# Reading the interface between a minibinder and a SprT-like protein

The target was a SprT-like domain-containing protein from Bacteroidota, and the sequence used may represent one domain of it. Its binding site was a mostly helical surface, with prolines, leucines and aromatic rings lying among glutamates and arginines.

Target sequence: MNQVTRNQSILSKYIPEPAVPVISEWIYHFNFKLKIKKSRSTKYGDYRPPLPGTNHQITINNDLNKYAFLITLVHEIAHLLCWERHRNNVKPHGPEWKESFKELMRPMMRLQIFPDDVRTAIIGYMQDPGASSCSDEQLTRVLRRYDEKTGVVLLEILPVHAVFIFGKNRRFVKGAKRRSRIACKELETGRDYLFSPLSEVIPAEMQPVVARESV

Starting minibinder, 65 residues: GYEDDYEDYLRKKRIAELEKQIDALEDEYARLMADPGATEEQKNEFIVRLAHAFARYLREKNKRR

Backbone model:
Amino acid sequence: MNQVTRNQSILSKYIPEPAVPVISEWIYHFNFKLKIKKSRSTKYGDYRPPLPGTNHQITINNDLNKYAFLITLVHEIAHLLCWERHRNNVKPHGPEWKESFKELMRPMMRLQIFPDDVRTAIIGYMQDPGASSCSDEQLTRVLRRYDEKTGVVLLEILPVHAVFIFGKNRRFVKGAKRRSRIACKELETGRDYLFSPLSEVIPAEMQPVVARESV
Amino acid sequence: GYEDDYEDYLRKKRIAELEKQIDALEDEYARLMADPGATEEQKNEFIVRLAHAFARYLREKNKRR
Repeated sequence: MNQVTRNQSILSKYIPEPAVPVISEWIYHFNFKLKIKKSRSTKYGDYRPPLPGTNHQITINNDLNKYAFLITLVHEIAHLLCWERHRNNVKPHGPEWKESFKELMRPMMRLQIFPDDVRTAIIGYMQDPGASSCSDEQLTRVLRRYDEKTGVVLLEILPVHAVFIFGKNRRFVKGAKRRSRIACKELETGRDYLFSPLSEVIPAEMQPVVARESV
Repeated sequence: GYEDDYEDYLRKKRIAELEKQIDALEDEYARLMADPGATEEQKNEFIVRLAHAFARYLREKNKRR
């Protein structure tokens, strides 16, 4: 099995099938090493420019849904293109990166790779300069619809006072939103924490409660 | 200098040619997708051709000058 066929076989596990030949060609033409890594909590992907005698390196978490994986990969390739043209002379997510990302997304959009809701969110993200954090949150919400993690939800969708699990079976109670964060109290310790509305949590199951008064 | 200007002219000419090639390929792909007789092999071969053209285009457009 040659390297192209091996690359395509691996890619088909992680990205939508119509994108496989596109990414395979881009690995060749942009000459980068793609590493698929165990999930990291701090980032979905990473780009490292070459040192003397090395290639570009891109890493992507192994547990992303196929659409999130592809968009994260295109995000990192956009950094590669920016580095090729500008080296370190531009901001990482400035106008130059945004232009590269748009150009890389062009064939993906034209090949009808994405579901309609994802496609609409990408268009909004790409057409909203200077408000990328808001559009980034919307794109993130839409992409998470395609996660295969059963029972995991975004904290923001839970009602106030809901009990949820986060981390290593730590239990919390959802409180009030405080500016851009949500105040939550850990049940076992009584300590208060500020959570992102986008925190991934597991709702604690509620047992039916039959309250009886003593006669 | 003048050598850099001539190389930039050639680069821009290659970009323009690739843009025309991509536009023609995208039009042909749209027709292929609308054809009920089109096979998956035909679609896949076309995706590879389009992907190759786009890779060359992006590489030329993002060369440092």

Binder helix 2 supplied most of the starting contacts, while helix 1 lay against target R106, R110 and L111. Each candidate was made from the best design so far, called the template, and compared with it. All structures were predicted, and every effect came from comparing computed interfaces rather than from measurement.

## The binder's tail and helical face

The first candidate carried R64->N in the binder's tail, where the arginine had rested against target R85. The predicted consequence was preserved binding, and the template stayed as it was. The asparagine could not be placed reliably, but the result suggested that a long, positive side chain was dispensable here.

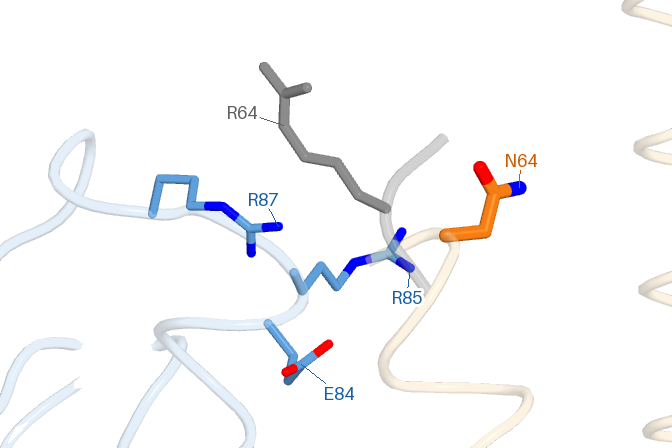
R64->N laid onto the template's pose near target E84, R85 and R87, with the old side chain gray, the new one orange and target residues blue. In every panel, a dashed line is a polar contact in that particular model; the discussion ignores those that don't recur across predictions.

Y29->I/H52->L/L58->Y altered both helices. Binder Y29 had touched target L111, H52 had hydrogen-bonded to target E25 and H29, and L58 had nestled against target F30, E103 and L104. Against the target, this combination was predicted to be unfavorable. No dependable pose emerged. Leucine could not make the histidine's hydrogen bonds, and tyrosine may have crowded position 58, but neither effect was isolated.

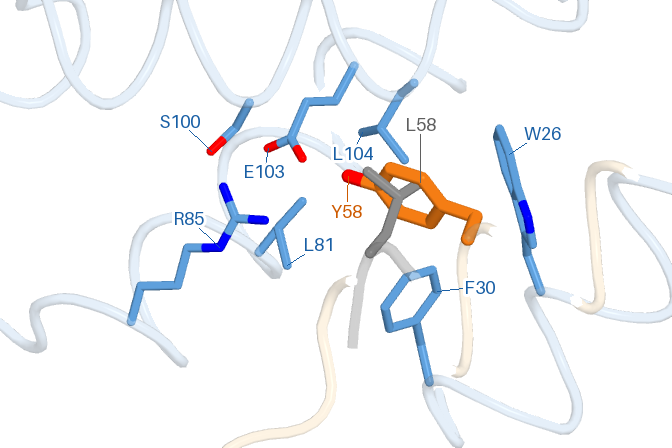
L58->Y among target W26, F30, L81, E103 and L104.

In A51->L/N62->E, both on helix 2, the alanine had sat against target V22 and E25, and the asparagine against target L81 and R85. Predicted binding by this variant trailed that of the template. Its contacts were uncertain. An alanine at an interface often lets helices approach closely, so leucine may have held them apart.

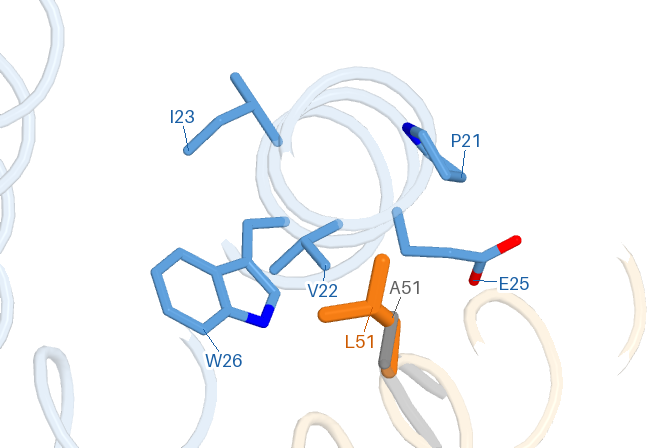
A51->L laid onto the template's pose beside target P21, V22, E25 and W26.

Y29->E/A51->V replaced the helix 1 ring lying on target L111 and the alanine facing target V22 and E25. The pair was annotated as affinity-reducing in the prediction. Although the geometry was unresolved, a carboxylate would be a poor partner for leucine, and branched valine may have been too wide for position 51.

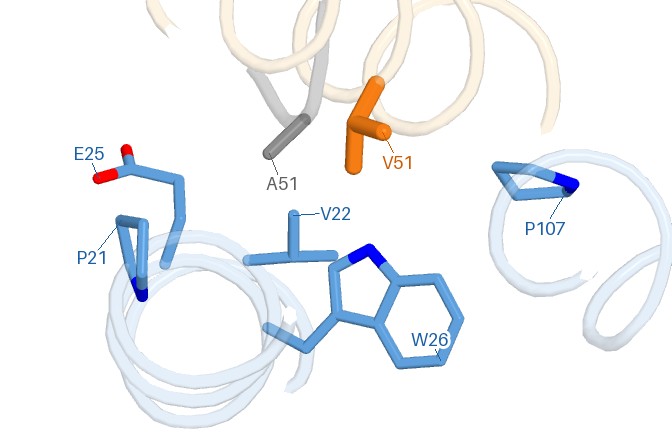
A51->V near target V22, E25, W26 and P107.

Y29->F/I47->L changed two binder residues that shared target L111, with I47 on helix 2 also reaching target P18 and P21. The computed consequence was weakened binding. There was no trustworthy pose to explain why. Either the missing hydroxyl or the relocated branch could have mattered, even though both changes were chemically conservative.

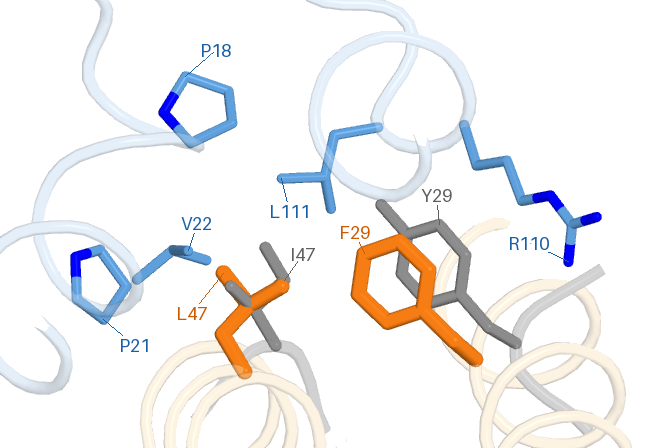
I47->L and Y29->F with target P18, P21, R110 and L111.

H52->K/A55->W/L58->R ran along helix 2. Binder H52 had bonded to target E25 and H29, A55 had touched that same histidine, and L58 had met target F30, E103 and L104. The set was modelled as unfavorable for binding the target. Its arrangement remained unclear, but plausible costs included fitting tryptophan into an alanine's space and bringing a charge into a partly hydrophobic patch.

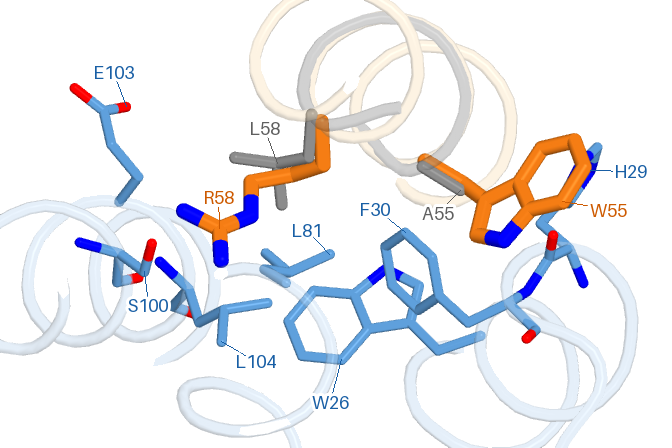
L58->R and A55->W laid onto the template's pose near target W26, H29, F30 and L104.

K61->L/N62->R lay at the end of helix 2. The lysine had formed salt bridges with target E99 and E103 and a backbone hydrogen bond to target R85, while the asparagine had touched target L81 and R85. Modelled binding fell behind that of the template, which was still the starting design. The new contacts could not be established. Arginine may have been repelled by target R85, and the loss of the lysine's charge may have contributed.

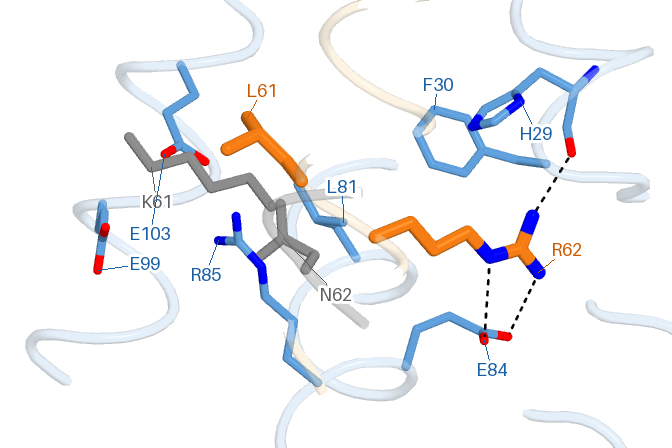
N62->R and K61->L near target L81, R85, E99 and E103.

## The target's prolines and charged rim

N44->Y changed a single residue early in helix 2, where asparagine had only grazed target P21. Its predicted annotation was affinity-enhancing, and this candidate became the template. The tyrosine lay against target P21 and hydrogen-bonded to target Q8. Aromatic faces pair well with proline rings, which probably explained the gain. Other contacts adjusted too: binder N62 gained a hydrogen bond to target R85, while binder K61 lost its salt bridge to target E99.

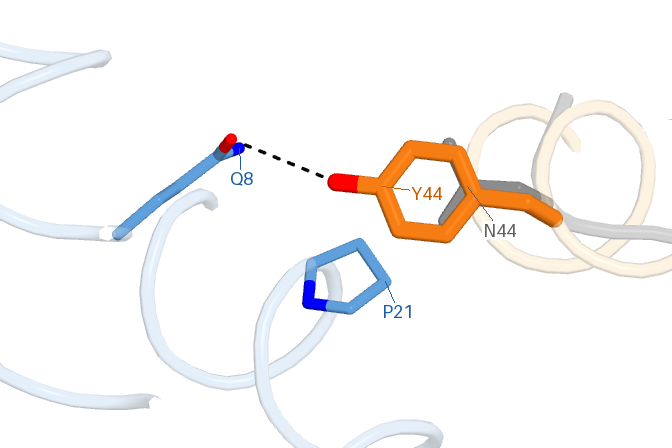
N44->Y beside target Q8 and P21.

Next came E26->R/R64->K. Binder E26, on helix 1, had formed salt bridges with target R106 and R110, and in this template R64 hydrogen-bonded to the backbone of target R85. The predicted consequence was greatly weakened binding. No reliable structure resulted, but a positive charge facing two arginines was the likelier cause, since position 64 had already tolerated a change.

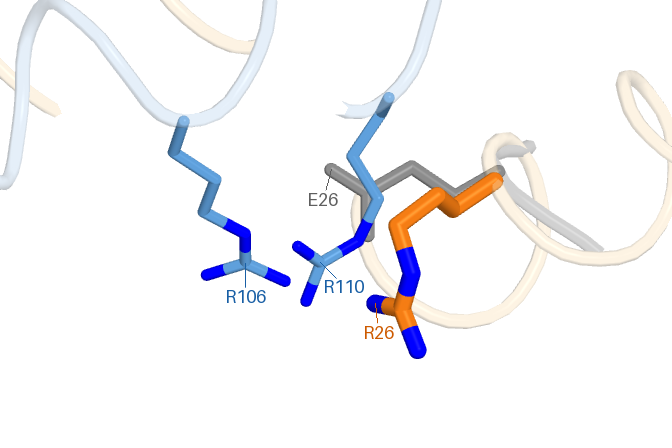
E26->R laid onto the template's pose opposite target R106 and R110.

E26->Q/R59->Q neutralized both the glutamate paired with those arginines and a helix 2 arginine resting on target H29. For this target, the pair was computed to be unfavorable. The glutamines' positions were uncertain. An amide can hydrogen-bond but cannot form a salt bridge, and the milder loss than with charge reversal fitted an electrostatic role for position 26, although each candidate carried a second change.

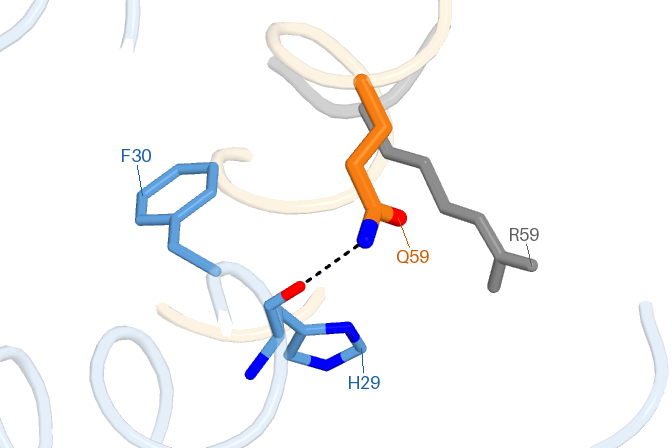
R59->Q beside target H29 and F30.

A51->H/H52->N/A55->F reshaped the middle of helix 2. Binder A51 had contacted target V22 and E25, H52 had hydrogen-bonded to that glutamate, and A55 had touched target H29. Expected binding trailed far behind that of the template. The complex could not be modelled with confidence. Two rings in place of two methyl groups probably prevented the helix from settling onto the target.

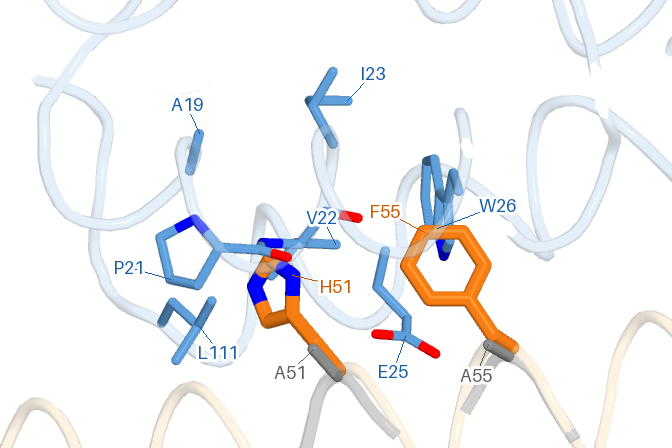
A55->F and A51->H laid onto the template's pose near target P21, V22, E25 and W26.

I47->M stood alone, replacing the isoleucine set among target P18, P21 and L111. The prediction marked it as affinity-reducing. Methionine's placement was unresolved, but its flexible, unbranched chain may have filled the space less snugly. Together with the earlier leucine candidate, this suggested that shape mattered here as well as hydrophobicity.

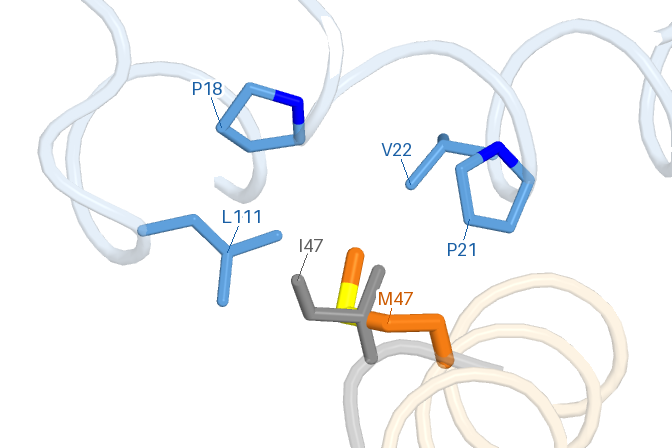
I47->M among target P18, P21, V22 and L111.

## Around target E103

F54->Y/K61->Q/R64->S spanned helix 2 and the tail. Binder F54 had fitted among target W26, E103, R106 and P107, K61 had paired with target E103, and R64 had bonded to the backbone of target R85. The modelled consequence was strengthened binding, and all three changes entered the template.

Of the ring's contacts, tyrosine kept only target P107. Glutamine merely brushed target R85 and E103, and serine found no lasting partner. Elsewhere, binder M33, A51 and A55 gained contacts with target Q112, P21 and E25, respectively. The changed residues' own contacts did not explain the gain, which may have reflected better seating of the helices.

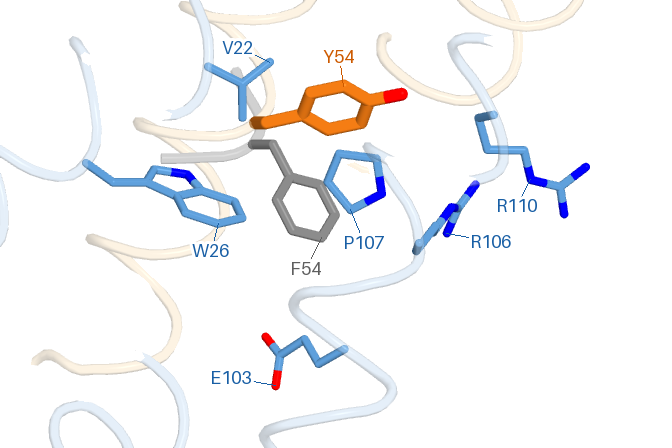
F54->Y among target W26, E103, R106 and P107.

E19->L/Q61->K replaced a helix 1 glutamate that had no stable target contact and the glutamine skimming target R85 and E103. The pair was predicted to be favorable against the target and was carried forward. Lysine restored the salt bridge to target E103, binder Y57 gained a hydrogen bond to the same glutamate, and leucine just reached target R106. The polar contacts offered a plausible reason, although leucine's greater tendency to form helices may also have helped.

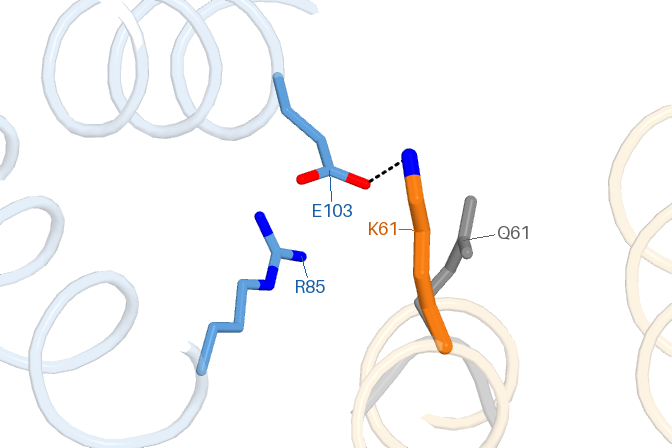
Q61->K near target R85 and E103.

## The edges and center of the site

Y44->N returned the starting residue to the position where tyrosine lay on target P21. Predicted binding fell far short of the template's, so tyrosine stayed. With asparagine, the binder shifted, leaving that side chain in faint contact with target L111. Binder D23 lost its salt bridge to target R106, binder Y29 lost a hydrogen bond to the backbone of target L111, and binder R11 approached the like-charged target R85. The ring therefore seemed to help position the whole binder.

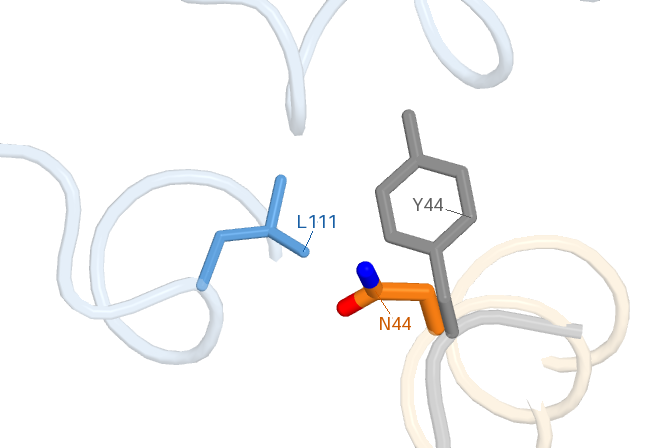
Y44->N near target L111, with the old binder laid onto the new pose.

In E26->L/M33->S/A55->Q, the glutamate had bridged target R106 and R110, the helix 1 methionine had touched target Q112, and the alanine had faced target H29. The computed annotation was strongly affinity-reducing. No pose was secure enough to interpret. Every candidate lacking binder E26 had fared worse, which pointed to its salt bridges, though shortening residue 33 or enlarging residue 55 could have added to the cost.

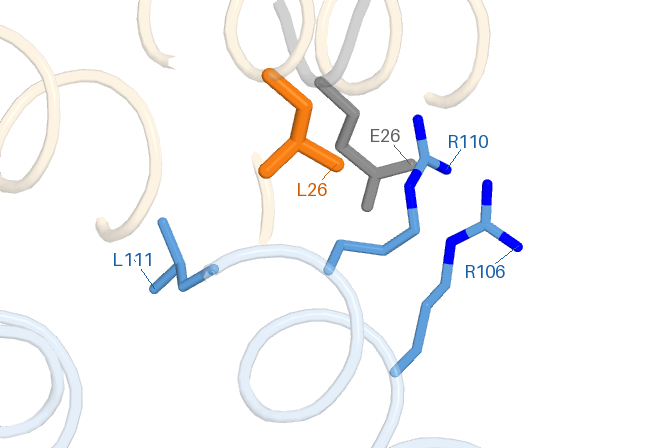
E26->L beside target R106, R110 and L111.

H52->K/Y54->F changed the helix 2 histidine that hydrogen-bonded to target E25 and the tyrosine resting on target P107. The predicted consequence was strengthened binding, and both changes were kept. Lysine formed a salt bridge with target E25, while phenylalanine again contacted target W26, E103, R106 and P107. Charge pairing, a better-seated ring or both may have been responsible. The result also suggested that the earlier candidate containing H52->K had suffered from its changes at positions 55 or 58.

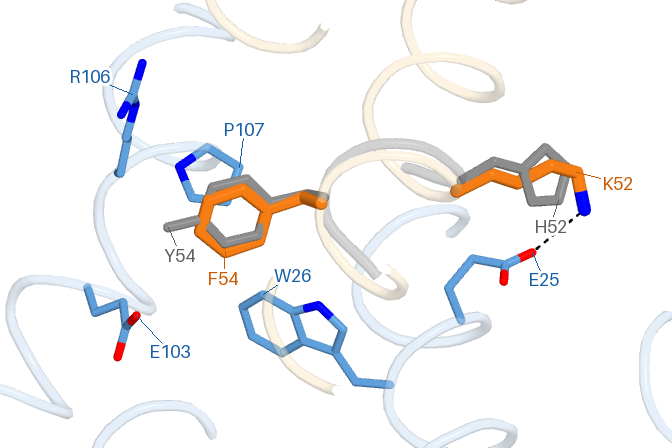
Y54->F and H52->K with target E25, W26, E103, R106 and P107.

## The whole interface

That candidate was the best overall, with a confidently modelled interface and predicted binding far better than that of the starting design. Its net changes were E19->L/N44->Y/H52->K/R64->S.

Final sequence: GYEDDYEDYLRKKRIAELLKQIDALEDEYARLMADPGATEEQKYEFIVRLAKAFARYLREKNKSR

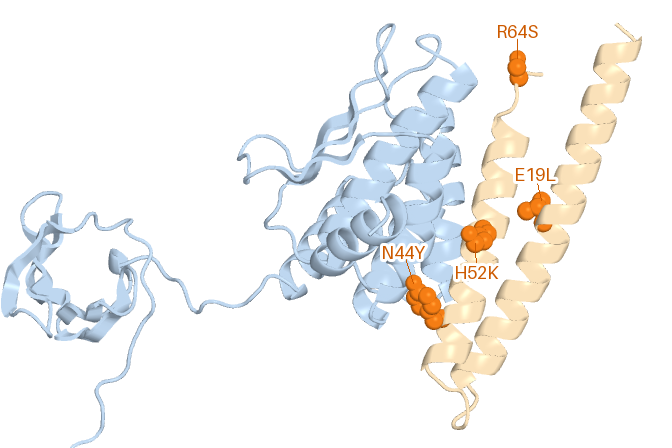
The final complex, with the target pale blue, the binder pale orange and side chains that differ from the start shown as orange spheres.

The predictions favored tyrosine at binder position 44, against target P21, and isoleucine at 47, among target P18, P21 and L111. Single changes supported both, whereas the other preferences were inferred from combined changes and contacts. The central packing appeared to need small alanines at binder positions 51 and 55, leucine at 58 and tyrosine at 29. Position 54 held an aromatic ring throughout, with phenylalanine making broader contact than tyrosine.

Around this core, the predictions favored complementary charges: binder D23 and E26 toward target R106, with E26 also reaching target R110, and binder lysines at 52 and 61 toward target E25 and E103. Binder position 64 was tolerant. The changes to avoid, as far as the predictions showed, were removing the ring at 44, reshaping the side chain at 47, adding bulk at 51, 55 or 58, placing a charge at 62, and neutralizing or reversing the negative charge at 26.